User: How can a small helical protein grip a site made mostly of loops, where nonpolar side chains lie among charges and exposed backbone? Covering nonpolar surface is favorable, but polar groups that lose their water need new partners. The target is Mth938-like domain-containing protein, and the binder is an 81-residue minibinder.

Target: MVRIDSTTFGEIKIDGKVYYSDVIVWWDGRVEYREKSHVFAVDEYAKIAKEKPDCIVVGTGQAGVVRLEPQVLDLAREQGIEIFTEKSPKAIEIFNAFVKEGKRAVAVIHVTC

Starting binder: SRYTRREFRRARRELYNDVIKAYEYMMDELRLSPETISRIVSEFDDLVYELRGSEDFERKEELLDEIRELYNRVVDRYINQ

The predicted pose of the binder on its target:
């Protein structure tokens, strides 16, 4: 069972391994590098949505700089995918809780501002 | 070496908290455009990533100074006028 252990400025620890980048973390334990972006855009949403997750948890950074394109919210509603947005320290807590509940959760985490 | 490791971690933590508060203020109170915020933040993010990825303590100290200089410029330009 995957667990995001912690995130501090510029860093995220997942299952005991430290990453120095933004990441996508899947309910099945996959961890993918994501290019730094302050926008969670439709094209990134669409790639994730193909796997039909129950929910996407967006970590907006330590200062909450990341925003979602409005169309992402519309598409998620149409496709039955819940979206949660929080500053990254809280977002990882939410992701971990969903995984413990057995949900197909995906965390999209920005680790800097 | 300018700092002990404990002093460095404290200085870094304090600077990062200052940066977070400055960007929150620029977004929430000054309502700077998303494009402006993203541009300013991207320079800071790049330095933070490099600092975290460095194994050389002297290089970390240099990067912290660069981050502080960037912070001061941002505060001077957008906050303290």
């Amino acid at each position: 069972m995957v667990r995001i252990d912690s995130t501090t400025f510029g860093e995220i620890k997942i299952d005991g391994k430290v990453y120095y980048s933004d990441v996508i973390v899947w309910w099945d334990g996959r961890v993918e590098y994501r290019e730094k972006s302050h926008v969670f855009a439709v094209d990134e949403y669409a790639k994730i949505a193909k796997e039909k997750p129950d929910c996407i948890v967006v970590g907006t950074g330590q200062a909450g700089v990341v925003r979602l394109e409005p169309q992402v919210l519309d598409l998620a509603r149409e496709q039955g995918i819940e979206i949660f947005t929080e500053k990254s320290p809280k977002a990882i807590e939410i992701f971990n809780a969903f995984v413990k509940e057995g949900k197909r959760a995906v965390a999209v985490i920005h680790v800097t501002c | 070496s300018r700092y002990t490791r404990r002093e460095f971690r404290r200085a870094r933590r304090e600077l990062y908290n200052d940066v977070i508060k400055a960007y929150e203020y620029m977004m929430d109170e000054l309502r700077l455009s998303p494009e402006t915020i993203s541009r300013i933040v991207s320079e800071f993010d790049d330095l933070v990533y490099e600092l975290r990825g460095s194994e050389d303590f002297e290089r970390k100290e240099e990067l912290l100074d660069e981050i502080r200089e960037l912070y001061n410029r941002v505060v001077d330009r957008y906050i303290n006028q």

Model: The binder meets this surface with helices 1 and 2. All structures and binding changes here are computed predictions, not observations. Each round is compared with the template, meaning the best design so far.

User: The first edit is F44W, on helix 2, where phenylalanine rests against target F9 and C113. What happens?

Model: Predicted affinity stays about level, so the template keeps F44. Tryptophan touches the same residues, which suggests that the larger ring fits but adds little.

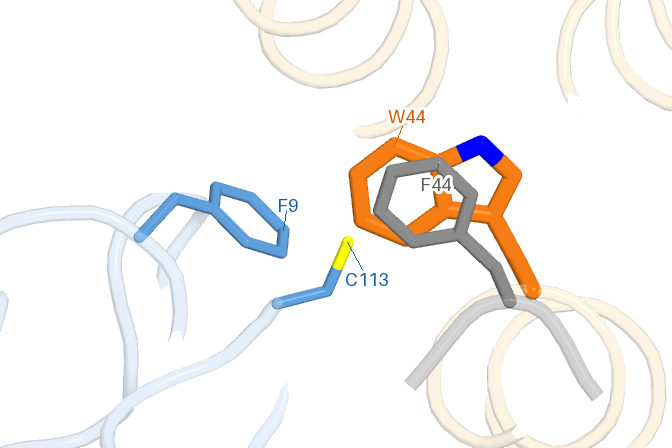
F44W beside target F9 and C113, with the old side chain gray, the new one orange and target residues blue. Each close-up shows one of several predicted models, with close polar atoms joined by dashes; the text counts only contacts that most of the models share.

User: On helix 1, binder Y16 also lies against target F9. What about Y16V?

Model: The variant is predicted to bind about as tightly, and the template stands. Valine still reaches target F9, so this contact apparently does not require a ring.

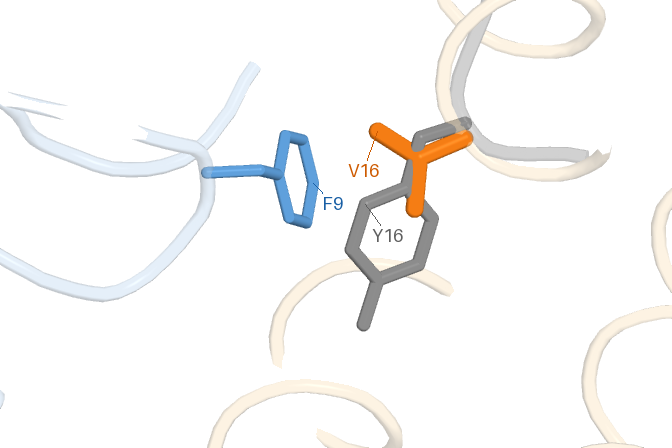
Y16V beside target F9.

User: Binder E24, on helix 1, touches target A63 and forms a salt bridge with target K87. How does E24F fare?

Model: Predicted affinity falls, and E24 stays. The modelled pose is too uncertain to describe new contacts. Phenylalanine cannot form a salt bridge, which is a plausible cost.

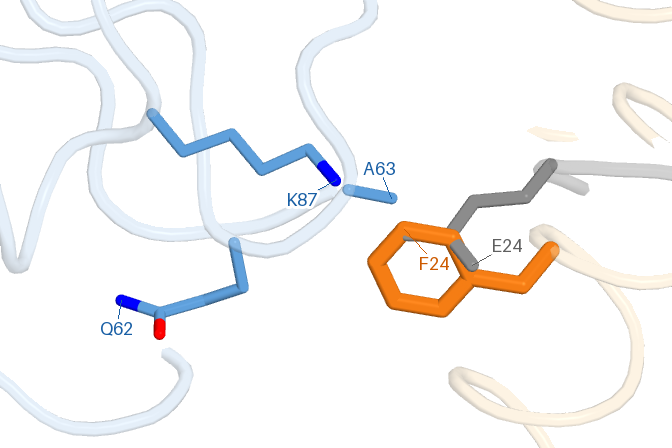
E24F with target Q62, A63 and K87.

User: Next door, binder Y23 leans on target C113. What does Y23V do?

Model: Predicted affinity rises sharply, and this variant becomes the template. Valine sits against target A63 instead. Tyrosine may be too bulky here, with a compact side chain letting the helix settle better against the loops.

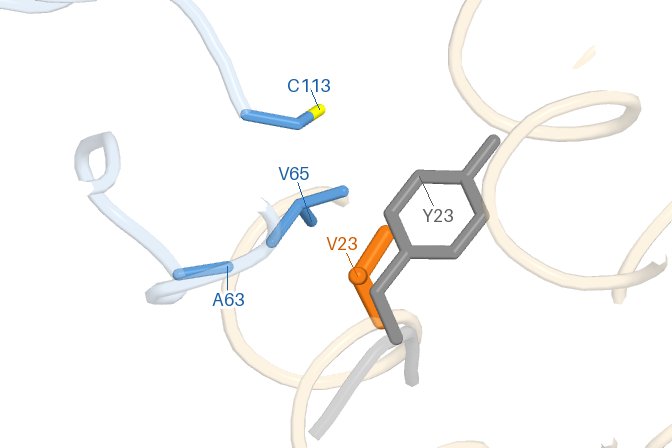
Y23V with target A63, V65 and C113.

User: On helix 2, binder V41 now nestles among target H38, V65 and C113. And V41M?

Model: It is predicted to bind more weakly, so it is set aside. Methionine retains only target C113. Binder S38 and S42 gain hydrogen bonds and binder Y49 reaches target Y20, but these seemingly cannot offset a long side chain's poor fit.

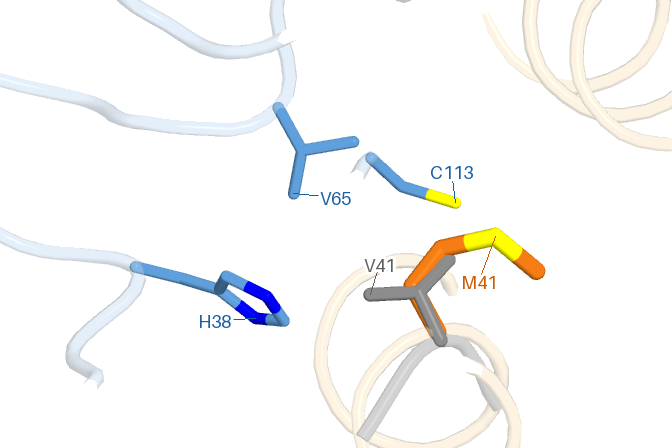
V41M among target H38, V65 and C113.

User: Binder M27, on helix 1, touches target V65. What comes of M27W?

Model: Predicted affinity falls, and methionine stays. Tryptophan keeps target V65 and adds target R67, which binder P34 now also touches. These added contacts do not explain the decline.

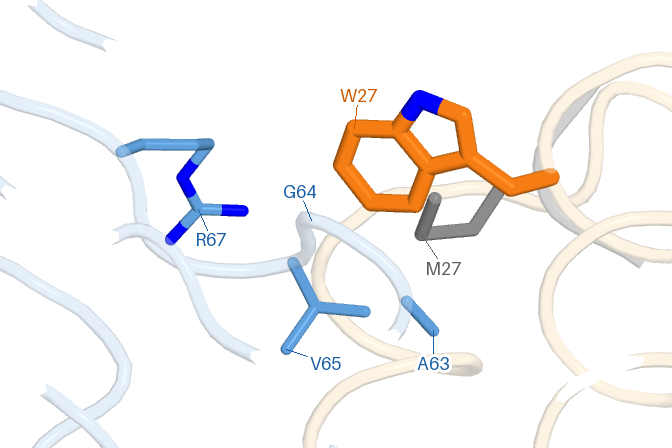
M27W with target A63, G64, V65 and R67.

User: Take V41I with Y49F, both on helix 2. Valine contacts target H38, V65 and C113, while tyrosine lies against target S21, K36, V111 and T112 and hydrogen-bonds to target D22. What is the result?

Model: This variant is predicted to bind more weakly, and neither edit is kept. Isoleucine retains valine's partners. Phenylalanine trades target K36 for Y20 and lacks the hydroxyl that bonds to target D22. Binder D45 also loses its bond to the backbone of target C113. Extra bulk at 41 or the missing hydroxyl could be responsible.

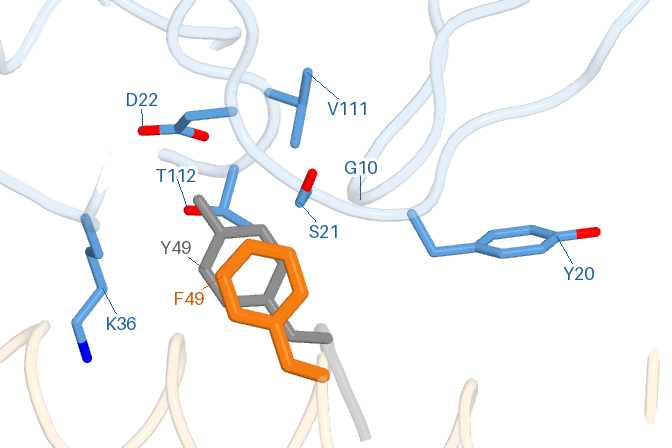
Y49F with target Y20, S21, D22, K36, V111 and T112.

User: What about V23F with R52W? Valine touches target A63. Arginine, on helix 2, hydrogen-bonds to target T8 and the F9 backbone, rests on target G10, E11 and Y20, and pairs with the charge of E11.

Model: Predicted affinity falls, leaving the template unchanged. Phenylalanine shifts to target C113, and tryptophan keeps only target Y20. Binder D45 again loses its bond to target C113. Both restoring a ring at 23 and removing arginine's polar contacts could hurt, but this round cannot separate them.

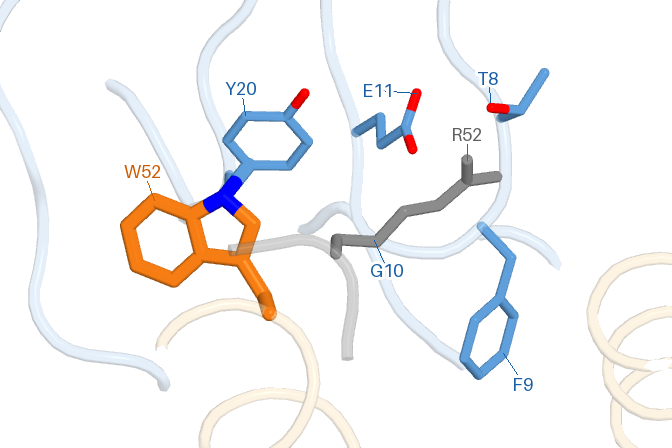
R52W with target T8, F9, G10, E11 and Y20.

User: Binder Y16 still sits against target F9. How does Y16F compare?

Model: It is predicted to bind far more tightly, and F16 joins V23 in the template. The ring still meets target F9, while binder S42 gains a hydrogen bond to target K36 and binder Y49 leaves target V111. Perhaps phenylalanine avoids burying a hydroxyl while keeping the broad face that valine gives up. The contacts alone do not explain so large a gain.

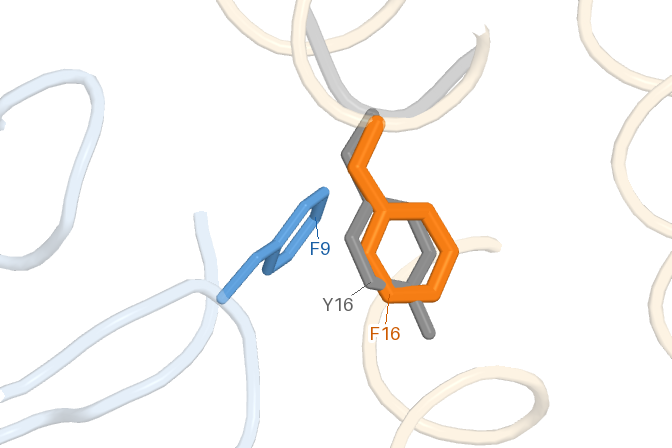
Y16F beside target F9.

User: Binder R52 still engages target T8 through E11, plus Y20. What does R52N do?

Model: Predicted affinity falls, so arginine stays. Asparagine bonds to the backbone of target G10 and touches target Y20, but the salt bridge is gone, and binder S42, D45 and Y49 lose hydrogen bonds. A short, neutral amide probably cannot replace arginine's reach and charge.

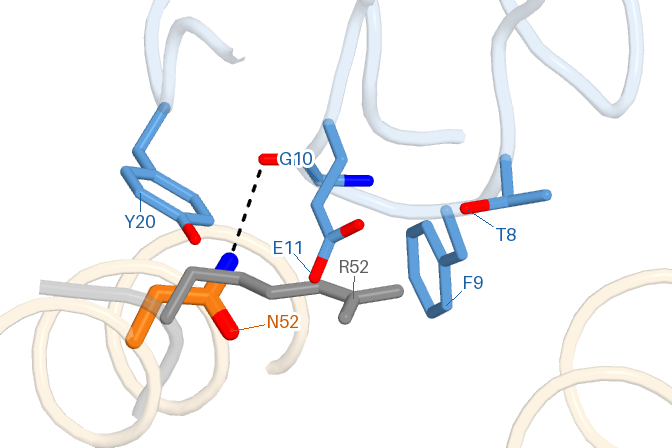
R52N with target T8, F9, G10, E11 and Y20.

User: And R52S, starting from those same arginine contacts?

Model: Serine's variant is also predicted to bind more weakly and is dropped. Only the contact with target Y20 survives, and binder D45 loses its bond to target H110. Every replacement at 52 so far touches that tyrosine, so arginine's advantage likely lies in its polar network.

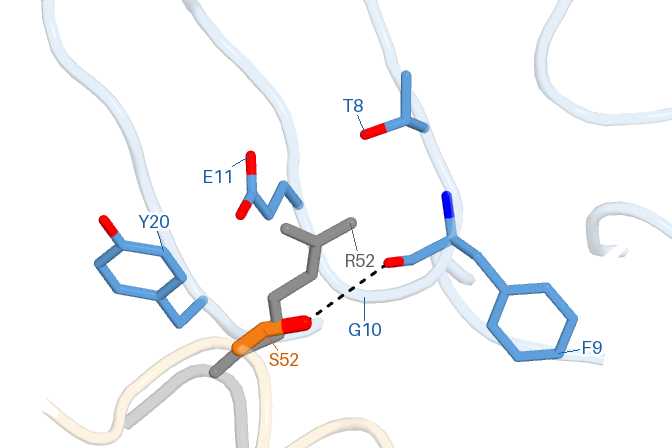
R52S with target T8, F9, G10, E11 and Y20.

User: Binder I20, on helix 1, fits against target F9, Q62 and A63. What happens with I20F?

Model: Predicted affinity falls, and I20 remains. The ring keeps target F9 and Q62 but loses A63. Binder V19 parts from target F9, while binder V23 reaches target C113, suggesting that the ring nudges the helix out of its preferred seat.

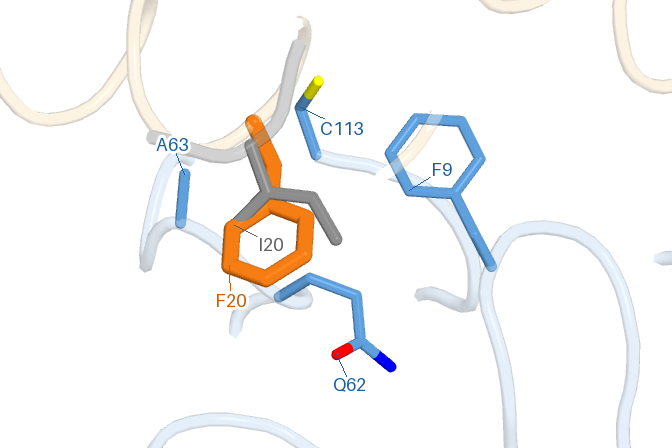
I20F with target F9, Q62, A63 and C113.

User: Binder P34, on helix 2, has no consistent contact with the target. What about P34Y?

Model: Predicted affinity hardly moves, so proline stays. Tyrosine hydrogen-bonds to the backbone of target H38 and V65 and lies against target V65 and R67. However, binder S38, S42 and D45 give up contacts with target H38 or K36, so gains and losses may cancel.

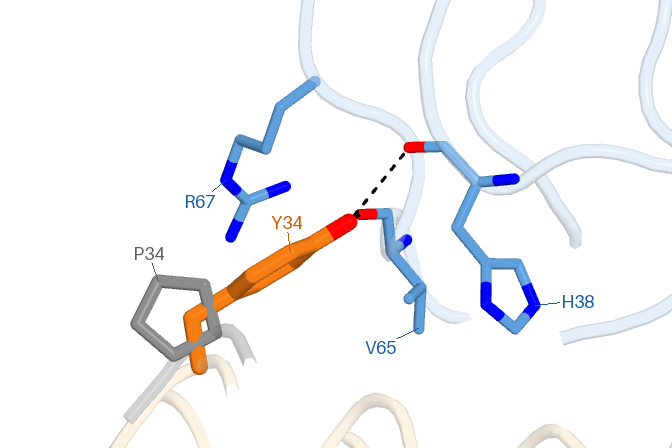
P34Y with target H38, V65 and R67.

User: Consider V41A with G53R, both on helix 2. Valine touches target H38, V65 and C113, and glycine has no lasting partner. How do they fare?

Model: The variant is predicted to bind more tightly, and both edits enter the template. Alanine keeps target V65 and C113, arginine bonds to the backbone of target Y20, and binder S38 gains a backbone hydrogen bond with target H38. More room at 41, the new bond at 53, or both may help, since neither edit appears alone.

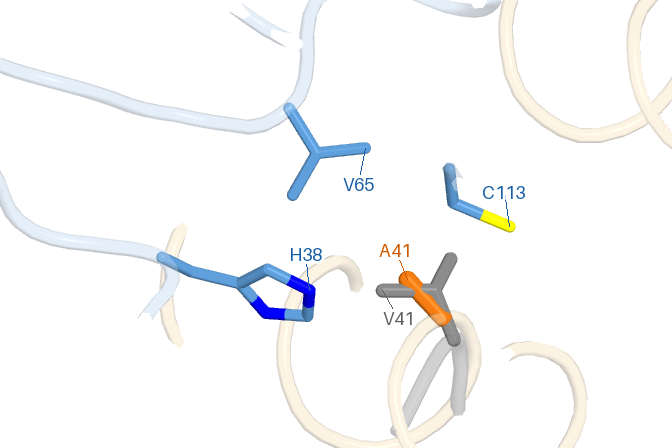
V41A among target H38, V65 and C113.

User: What about V23I with Y49R? Valine touches target A63. Tyrosine now hydrogen-bonds to target D22 and T112 and rests on target K36, V111 and T112.

Model: Predicted affinity is about unchanged, and the template stands. Isoleucine keeps target A63 and adds C113, whereas arginine only grazes target Y20 and S21. Binder D45 gains contact with target K36, but links from binder D45, D46 and R53 to target H110, K36 and Y20, respectively, disappear. The contacts leave unclear why this costs so little.

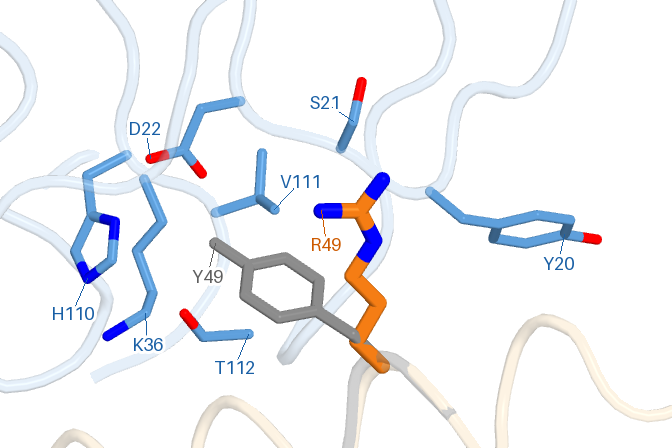
Y49R, made alongside V23I, with target Y20, S21, D22, K36 and T112.

User: Suppose Y49R replaces that same tyrosine alongside I20V, where isoleucine meets target F9, Q62 and A63?

Model: The design is again predicted to bind about as tightly, and neither edit is adopted. Valine preserves isoleucine's partners, and arginine skims the surface with the same losses nearby. A smaller branched residue seems acceptable at 20, at least in this pairing.

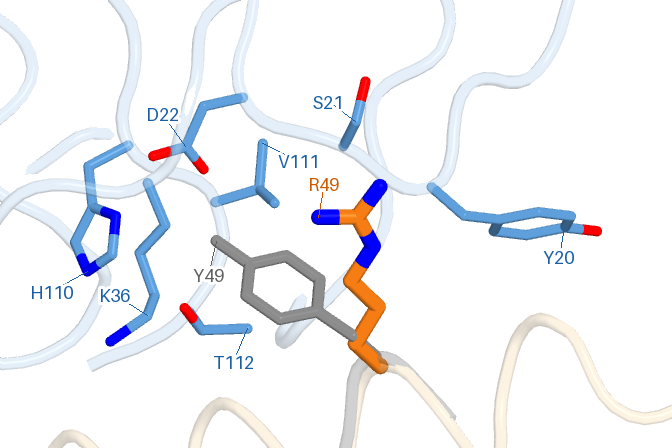
Y49R, made alongside I20V, with target Y20, S21, D22, K36 and T112.

User: And Y49R with M27R, where methionine currently lies against target G64 and V65?

Model: There is no clear shift in predicted affinity, so the template holds. Binder R27 bonds to the backbone of target A63 and G64 but approaches the positive charge of target K87, which may offset the benefit. Binder R49 behaves as before. These pairings suggest that tyrosine is replaceable at 49, though each partner edit could mask a cost.

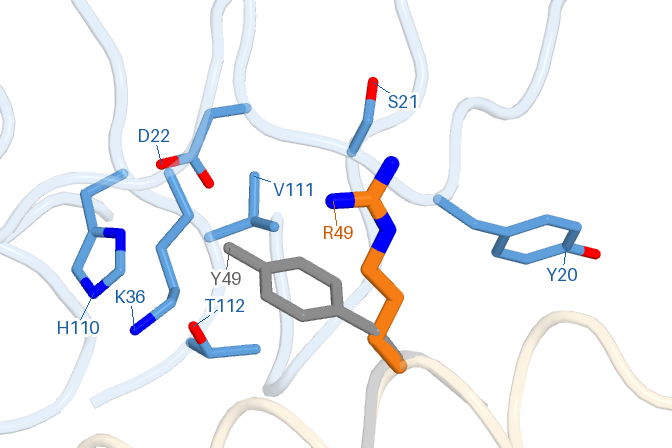
Y49R, made alongside M27R, with target Y20, S21, D22, K36 and T112.

User: Binder S42, on helix 2, hydrogen-bonds to target K36. What does S42P do?

Model: Predicted affinity stays roughly the same, and serine is retained. Proline rests on target H38, while binder S38 loses its hold on that histidine. Proline often strains a helix, and the contacts do not show why it is tolerated here.

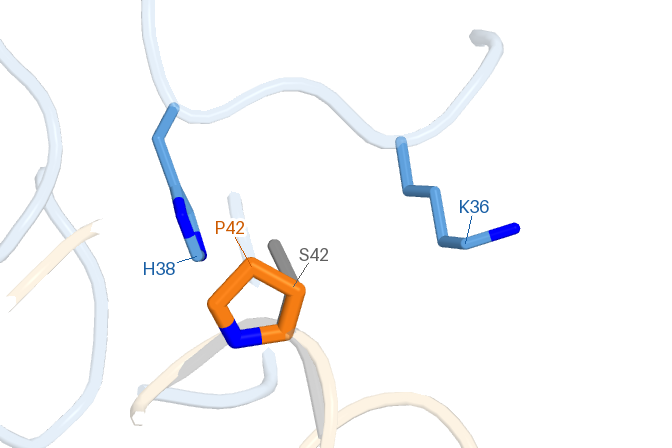
S42P with target K36 and H38.

User: Which design comes out best overall?

Model: The template carrying Y16F, Y23V, V41A and G53R. It is predicted to bind far more tightly than the start, and its interface is modelled with confidence.

Final binder: SRYTRREFRRARRELFNDVIKAVEYMMDELRLSPETISRIASEFDDLVYELRRSEDFERKEELLDEIRELYNRVVDRYINQ

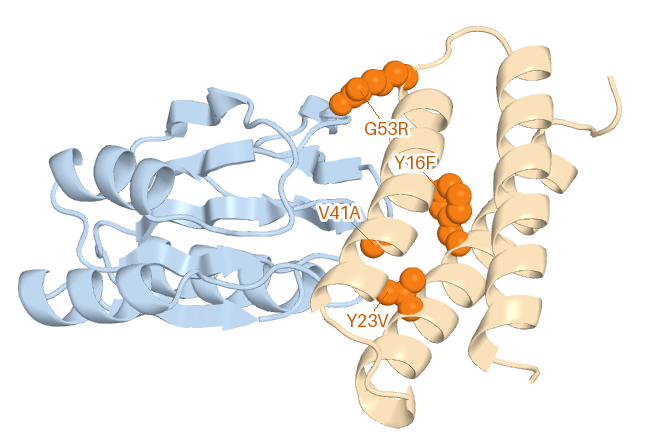
The final complex, with the target pale blue, the binder pale orange and side chains that differ from the start as orange spheres.

User: So what does this target want from a binder?

Model: The predictions favor carefully sized nonpolar side chains against target F9, A63, V65 and C113. On the binder, that means phenylalanine at 16, compact branched residues at 20 and 23, and an aromatic ring at 44. Alanine at 41 is favored together with arginine at 53.

Around that patch, they favor matched polar partners, most clearly binder R52 against target T8 through E11, and probably binder E24 opposite target K87. Binder D45 bonds to target H38, H110, T112 and the C113 backbone, although no edit tests it. Binder Y49 suits target D22 but appears less essential.

The predictions argue against aromatic rings at binder positions 20, 23, 24 and 27, methionine at 41, and short neutral residues at 52. They favor fit over added contact, since the largest predicted gains come from edits that remove atoms.